# Side-chain swaps in a minibinder against Lipoprotein

The target is Lipoprotein, or possibly one domain of it: MNVRRMVPAALLVLLTGCGQVANIRSLSTGYVAPTSGETARVRLITDGLVRAVPGRDCLDWNVPGAGVMASTKAGFPDHNGENLGMPGPIYSWAAAVSSELVVPANTPIAFHYLGQLQSSRQCSSTMTFVPRPGVDYMVQASMYANCSFQLHELPAGGKQWVAVAPAPKGKLSMCNAMDNF

The starting minibinder is: MISEYIFKDDDGNKYLVQIAEFEIDGKKYKLIKILEQNKKGEIYITIIFLKNDKVIFTQKFKA

All the structures and outcomes here are computed predictions about the binding interface, and none has been measured.

## Trial 1: K51Q

K51 lies on the binder's fourth strand and makes no consistent contact with the target. Swapping it for glutamine is predicted to be harmless but no help, so the starting design remains the parent. The glutamine does not engage the target either, which probably explains why losing the charge matters so little.

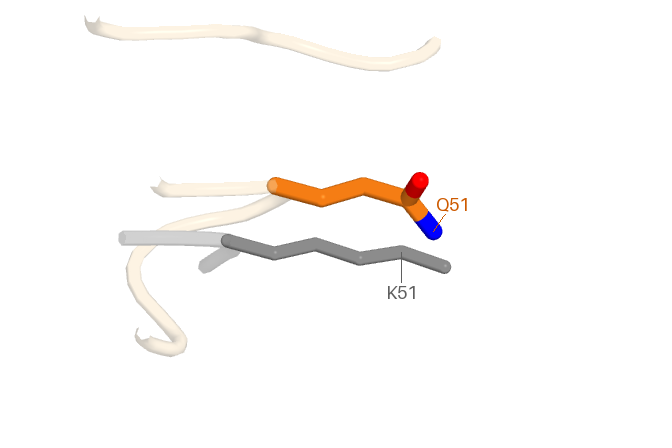
The binder's K51Q swap, old side chain in gray and new in orange, with no target residue (blue in these close-ups) near enough to draw. These views use one predicted model apiece and draw its polar contacts as dashes; some don't hold up in repeat predictions, and the text doesn't count them.

## Trial 2: Q18K

On the binder's second strand, Q18 hydrogen-bonds to target Q20. With lysine here, the design is expected to be a much stronger binder, and it becomes the parent.

K18 trades that bond for packing against target Q20 and F181, the last residue of the chain. Elsewhere, binder K8, K14 and L35 pick up target F76, L27 and V21 respectively, while binder I6 lets go of target K73. Lysine's longer, flexible chain probably helps by spanning the gap between the target's Q20 helix and its tail.

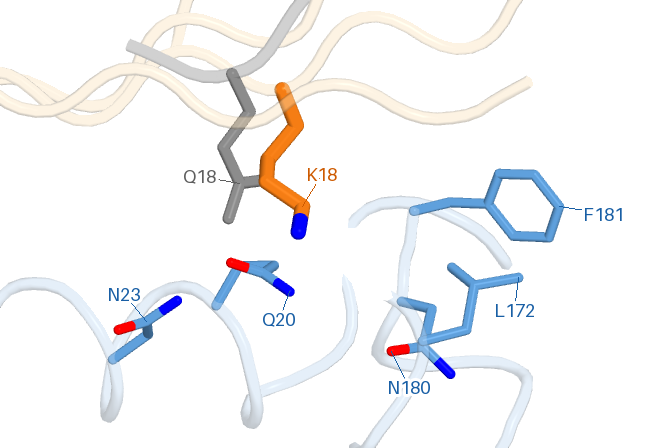
Q18K on the binder, with target Q20, N23, L172, N180 and F181.

## Trial 3: I6H

The binder's I6, on the first strand, rests against target L27 and L114 and makes a backbone hydrogen bond to target Q122. Histidine is predicted to be very harmful. The variant cannot be placed reliably on the target, so there are no new contacts to read. A flat, polar ring is likely a poor substitute for an aliphatic side chain beside two leucines.

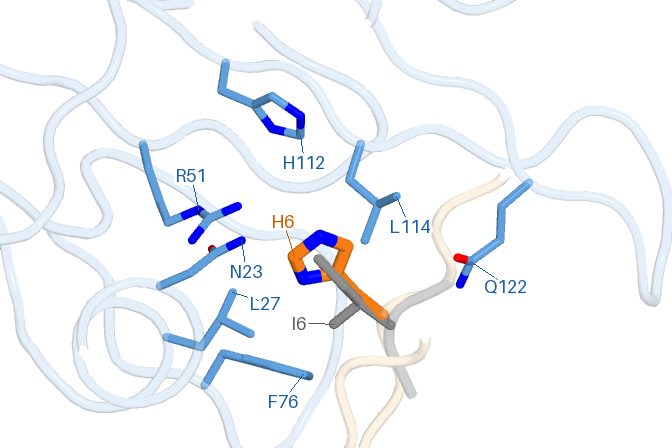
I6H laid onto the parent's pose, with target N23, L27, R51, F76, H112, L114 and Q122.

## Trial 4: L35I

From the third strand, binder L35 lies across Q20, V21 and I24 of the target helix. Its isomer isoleucine is expected to give a much weaker binder. I35 keeps target Q20 and I24 but misses V21, and binder K14 loses both target L27 and its hydrogen bond to the target's G75 backbone. Moving the branch closer to the backbone seems to spoil the fit, even with size and hydrophobicity preserved.

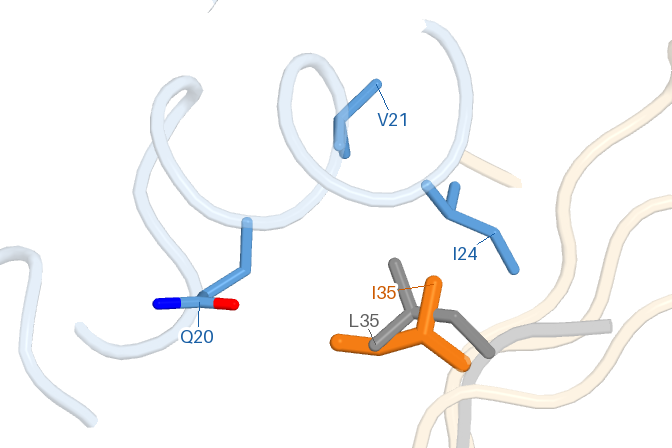
The binder's L35I swap beside target Q20, V21 and I24.

## Trial 5: E4L

In the parent, E4 on the first strand hydrogen-bonds to target N23. The swap to leucine is predicted to do considerable harm. L4 only grazes target Q122, and its side chain cannot form a hydrogen bond. The binder appears to give up a polar contact for almost no packing in return.

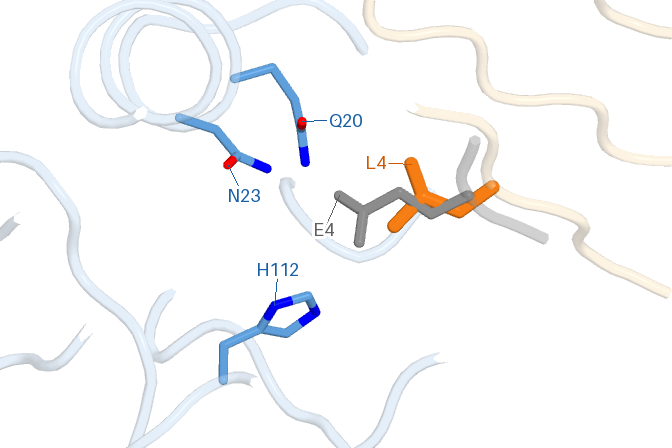
E4L on the binder, with target Q20, N23 and H112.

## Trial 6: L35Y

Tyrosine now replaces binder L35, the leucine covering target Q20, V21 and I24. A much weaker binder than the parent is expected.

Y35 keeps those partners and also leans on target T16, hydrogen-bonding to its backbone. Farther away, however, binder I6 and K14 lose target L27 and binder K8 loses target F76, although I6 regains target K73. The larger ring may be accommodated at the expense of the neighboring strands, so a side chain can gain contacts while the interface as a whole suffers.

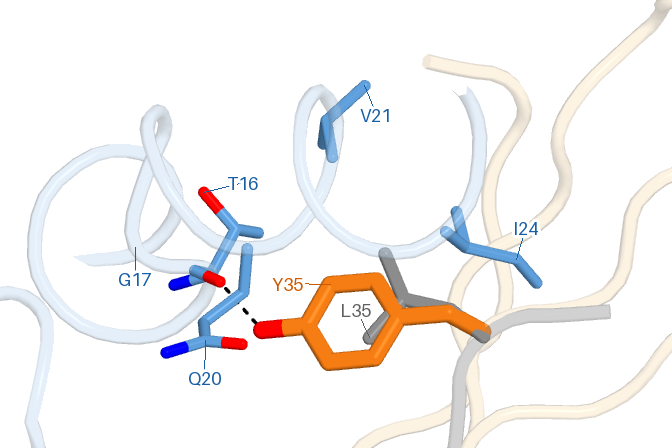
The binder's L35Y swap among target T16, G17, Q20, V21 and I24.

## Trial 7: L31I

L31, on the binder's third strand, makes only glancing contact with target L12. Isoleucine here is predicted to be harmful. I31 has no persistent partner on the target, and binder K8 and K14 lose their packing with target F76 and L27. The lost L12 contact seems too slight to explain this, so leucine may instead help to shape or seat the sheet.

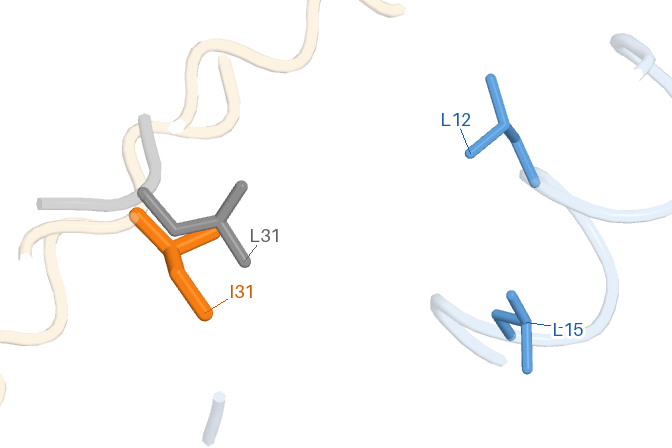
L31I on the binder, near target L12 and L15.

## Trial 8: E4A

This swap trims binder E4, the hydrogen-bond partner of target N23, to alanine. The variant is expected to bind far more weakly, and its position on the target becomes uncertain. Since both a small and a large nonpolar residue fare badly, the likely requirement is glutamate's polar tip at the end of a sufficiently long chain.

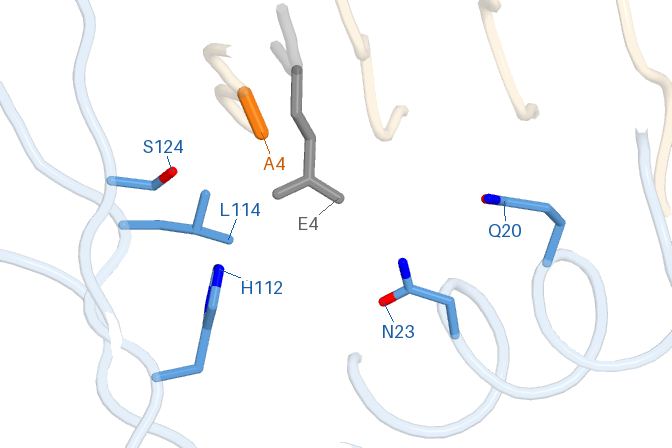
The binder's E4A swap, with target Q20, N23, H112, L114 and S124.

## Trial 9: L31S

Serine takes the place of binder L31, which just brushes target L12. The predicted harm is large. S31 holds no regular target contact and the binder shifts, with its I2, K8 and K14 losing their packing against target F181, F76 and L27 respectively. Serine departs further from leucine than isoleucine does and costs more, which fits an indirect, supporting role for a hydrophobic side chain of leucine's shape.

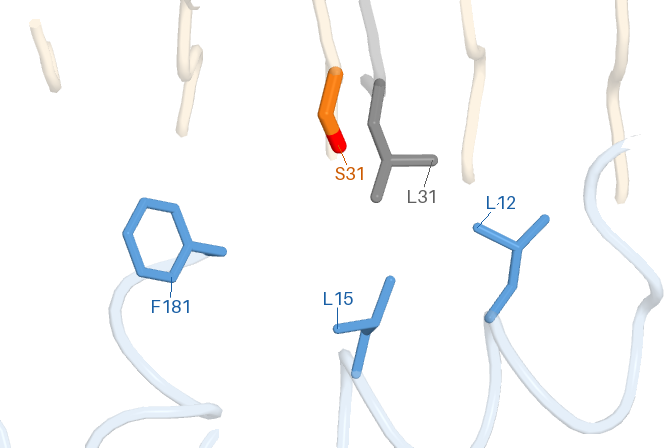
L31S on the binder, with target L12, L15 and F181.

## Trial 10: Y5Q

Y5 sits between E4 and I6 on the binder's first strand and only skims target Q122. Glutamine is expected to make a much weaker binder, and no dependable bound arrangement emerges. The tyrosine's slight contact does not explain so large an effect. Its ring may steady the strand that presents those two neighbors to the target.

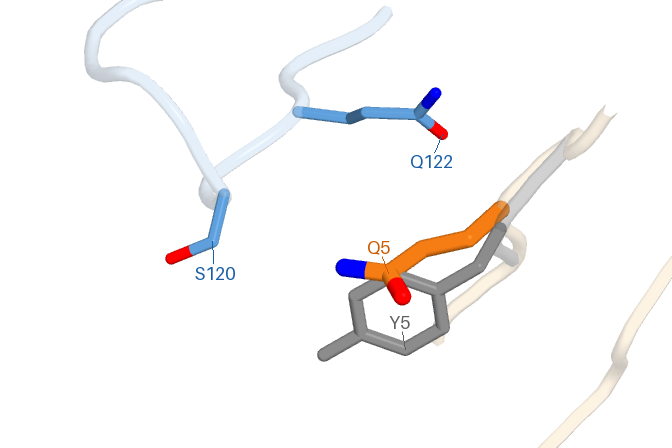
Y5Q superimposed on the parent's pose, with target S120 and Q122.

## Trial 11: L16K

On the second strand, binder L16 nestles against target N23 and I24. Putting lysine there is predicted to be very harmful, and it leaves the binding mode unresolved. The probable cost is bringing a charge against a largely nonpolar patch of helix, where it would shed water with little compensation.

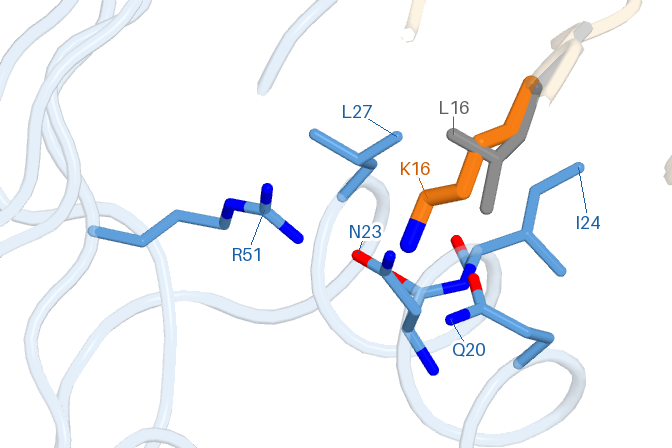
L16K laid onto the parent's pose, with target Q20, N23, I24, L27 and R51.

## Trial 12: Q37K

Binder Q37, on the third strand, both leans on target I24 and hydrogen-bonds to target S28. With lysine, binding is expected to be much weaker. The modelled placement is too uncertain to give contacts. A neutral amide can donate or accept a hydrogen bond, and plausibly suits the serine better than a longer, charged side chain that can only donate.

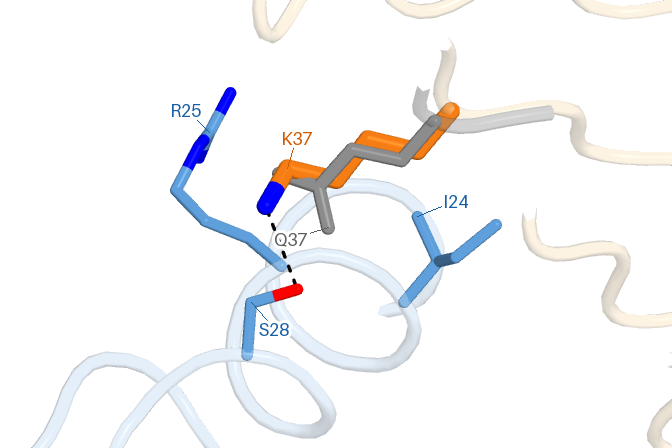
The binder's Q37K swap beside target I24, R25 and S28.

## Trial 13: L16I

Binder L16, in contact with target N23 and I24, changes to isoleucine. This swap is predicted to be very helpful, and the parent now carries Q18K+L16I.

I16 retains both partners and adds target L27, a helical turn farther along. It keeps the site nonpolar, as lysine does not, and its β-branched shape may also favor the strand conformation. The same exchange is predicted to hurt at binder positions 31 and 35, so local fit probably matters more than any general preference of strands for isoleucine.

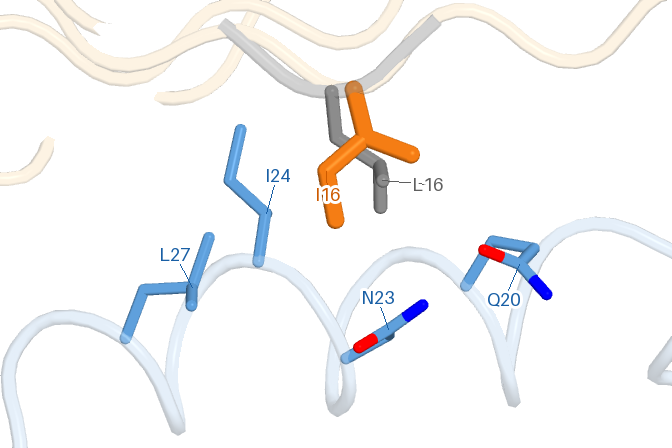
L16I on the binder, with target Q20, N23, I24 and L27.

## Trial 14: F49L

F49, on the binder's fourth strand, has no lasting contact with the target. The leucine variant is expected to bind about as well as the parent, and the swap is not carried forward. L49 likewise finds no regular partner, suggesting that the interface has no need of a ring here.

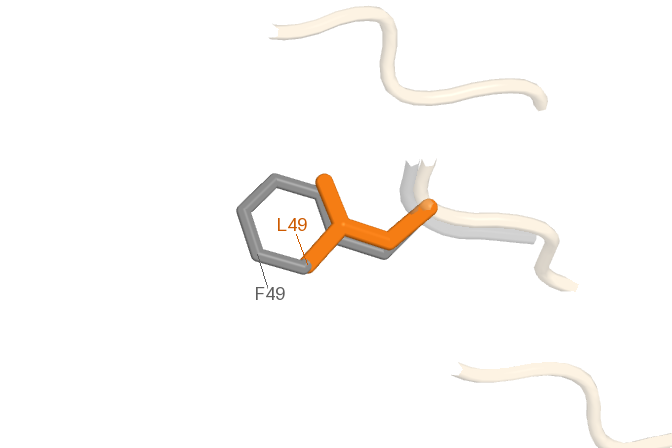
The binder's F49L swap, with no target residue close enough to draw.

## Trial 15: Y5K

In the new parent, Y5 still has only a light touch on target Q122. Lysine in its place is predicted to be very harmful, and the variant finds no convincing position on the target. A long, flexible, charged chain apparently substitutes for tyrosine as poorly as glutamine does, though the target contacts do not show why.

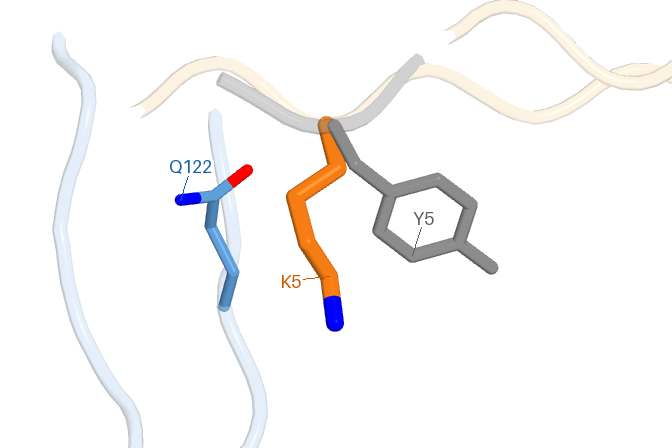
Y5K overlaid on the parent's pose, with target Q122.

## Trial 16: Y5H

Histidine puts a different ring in place of binder Y5, at the fringe of target Q122. This design is expected to be a far weaker binder, again without a trustworthy placement. A small polar ring seems insufficient. All three replacements suggest a need for tyrosine's broad, more hydrophobic face, perhaps within the binder's own fold.

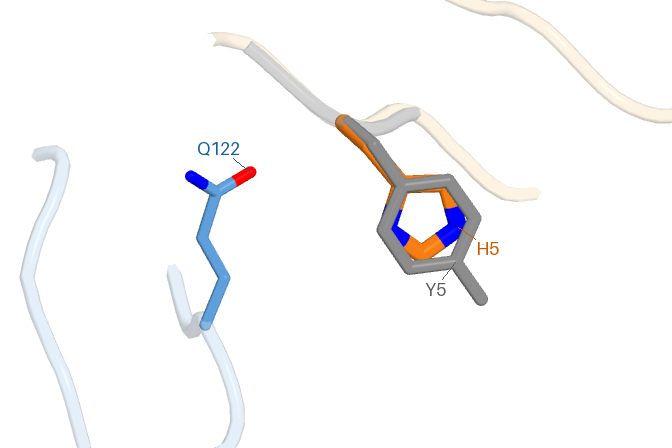
Y5H laid onto the parent's pose, next to target Q122.

## Trial 17: K14D

K14, on the binder's second strand, lies against target L27 and F76 and hydrogen-bonds to target S28 and the backbones of L27 and G75. Aspartate is predicted to do severe harm, leaving no well-defined complex. It is probably too short to bridge the target's helix and loop, and its carboxylate cannot donate hydrogen bonds to backbone carbonyls as lysine's amino group can.

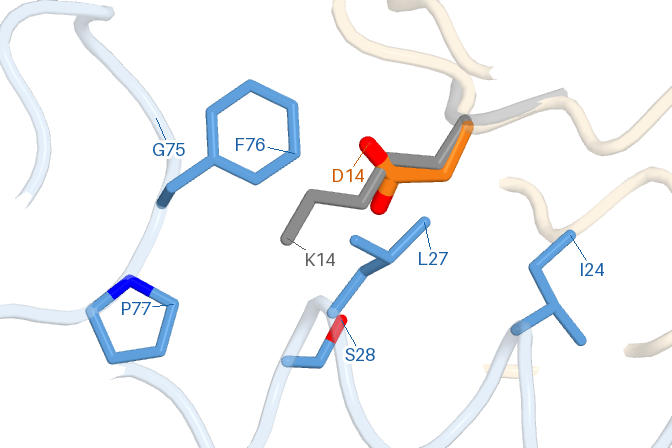
K14D superimposed on the parent's pose, with target I24, L27, S28, G75, F76 and P77.

## Trial 18: K18F

In the current parent, K18 runs alongside target Q20 and F181 and hydrogen-bonds to the backbone of target N180. Phenylalanine is expected to yield a much weaker binder.

F18 merely brushes target Q20 and N23. Binder K33 also loses its packing with target F181, although binder L31 gains target L12. A rigid ring with no donor apparently cannot hold the target's tail. Taken with the original glutamine, this suggests that the position needs both reach and a polar tip.

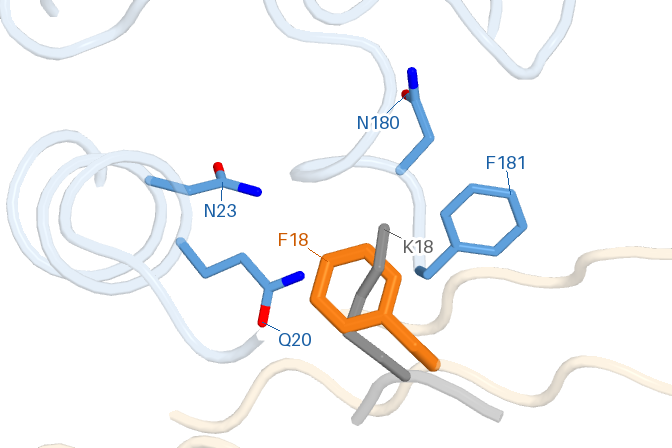
K18F on the binder, with target Q20, N23, N180 and F181.

## The best design and what the target wants

The best design carries Q18K+L16I and is expected to be a much stronger binder than the start, with a confidently modelled interface.

Its sequence is: MISEYIFKDDDGNKYIVKIAEFEIDGKKYKLIKILEQNKKGEIYITIIFLKNDKVIFTQKFKA

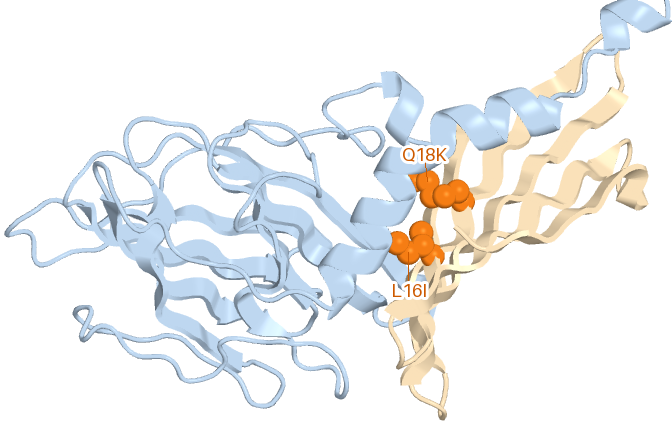
The whole final complex, target in pale blue and binder in pale orange, with the Q18K+L16I side chains as orange spheres.

The predictions favor a sheet that lays closely fitted aliphatic side chains over the target helix from Q20 to S28. On the binder, that means isoleucine at 16 against target N23, I24 and L27, leucine at 35 against target Q20, V21 and I24, and isoleucine at 6 against target L27 and L114. Shape matters enough that leucine and isoleucine are not interchangeable.

Around this patch, they favor polar side chains with reach. Binder K14 links the target helix to the loop at G75 and F76, and binder K18 links it to the target's tail at N180 and F181. Binder E4 and Q37 supply hydrogen bonds to target N23 and S28. The binder's Y5 and L31 are also best retained, although their modest contacts do not account for their importance.

The predictions disfavor a charge at binder position 16, histidine at 6, nonpolar residues at 4, aspartate at 14, lysine at 37, and aromatic rings at 18 or 35. The swaps at binder positions 49 and 51, which lack consistent target contacts, are predicted to make little difference.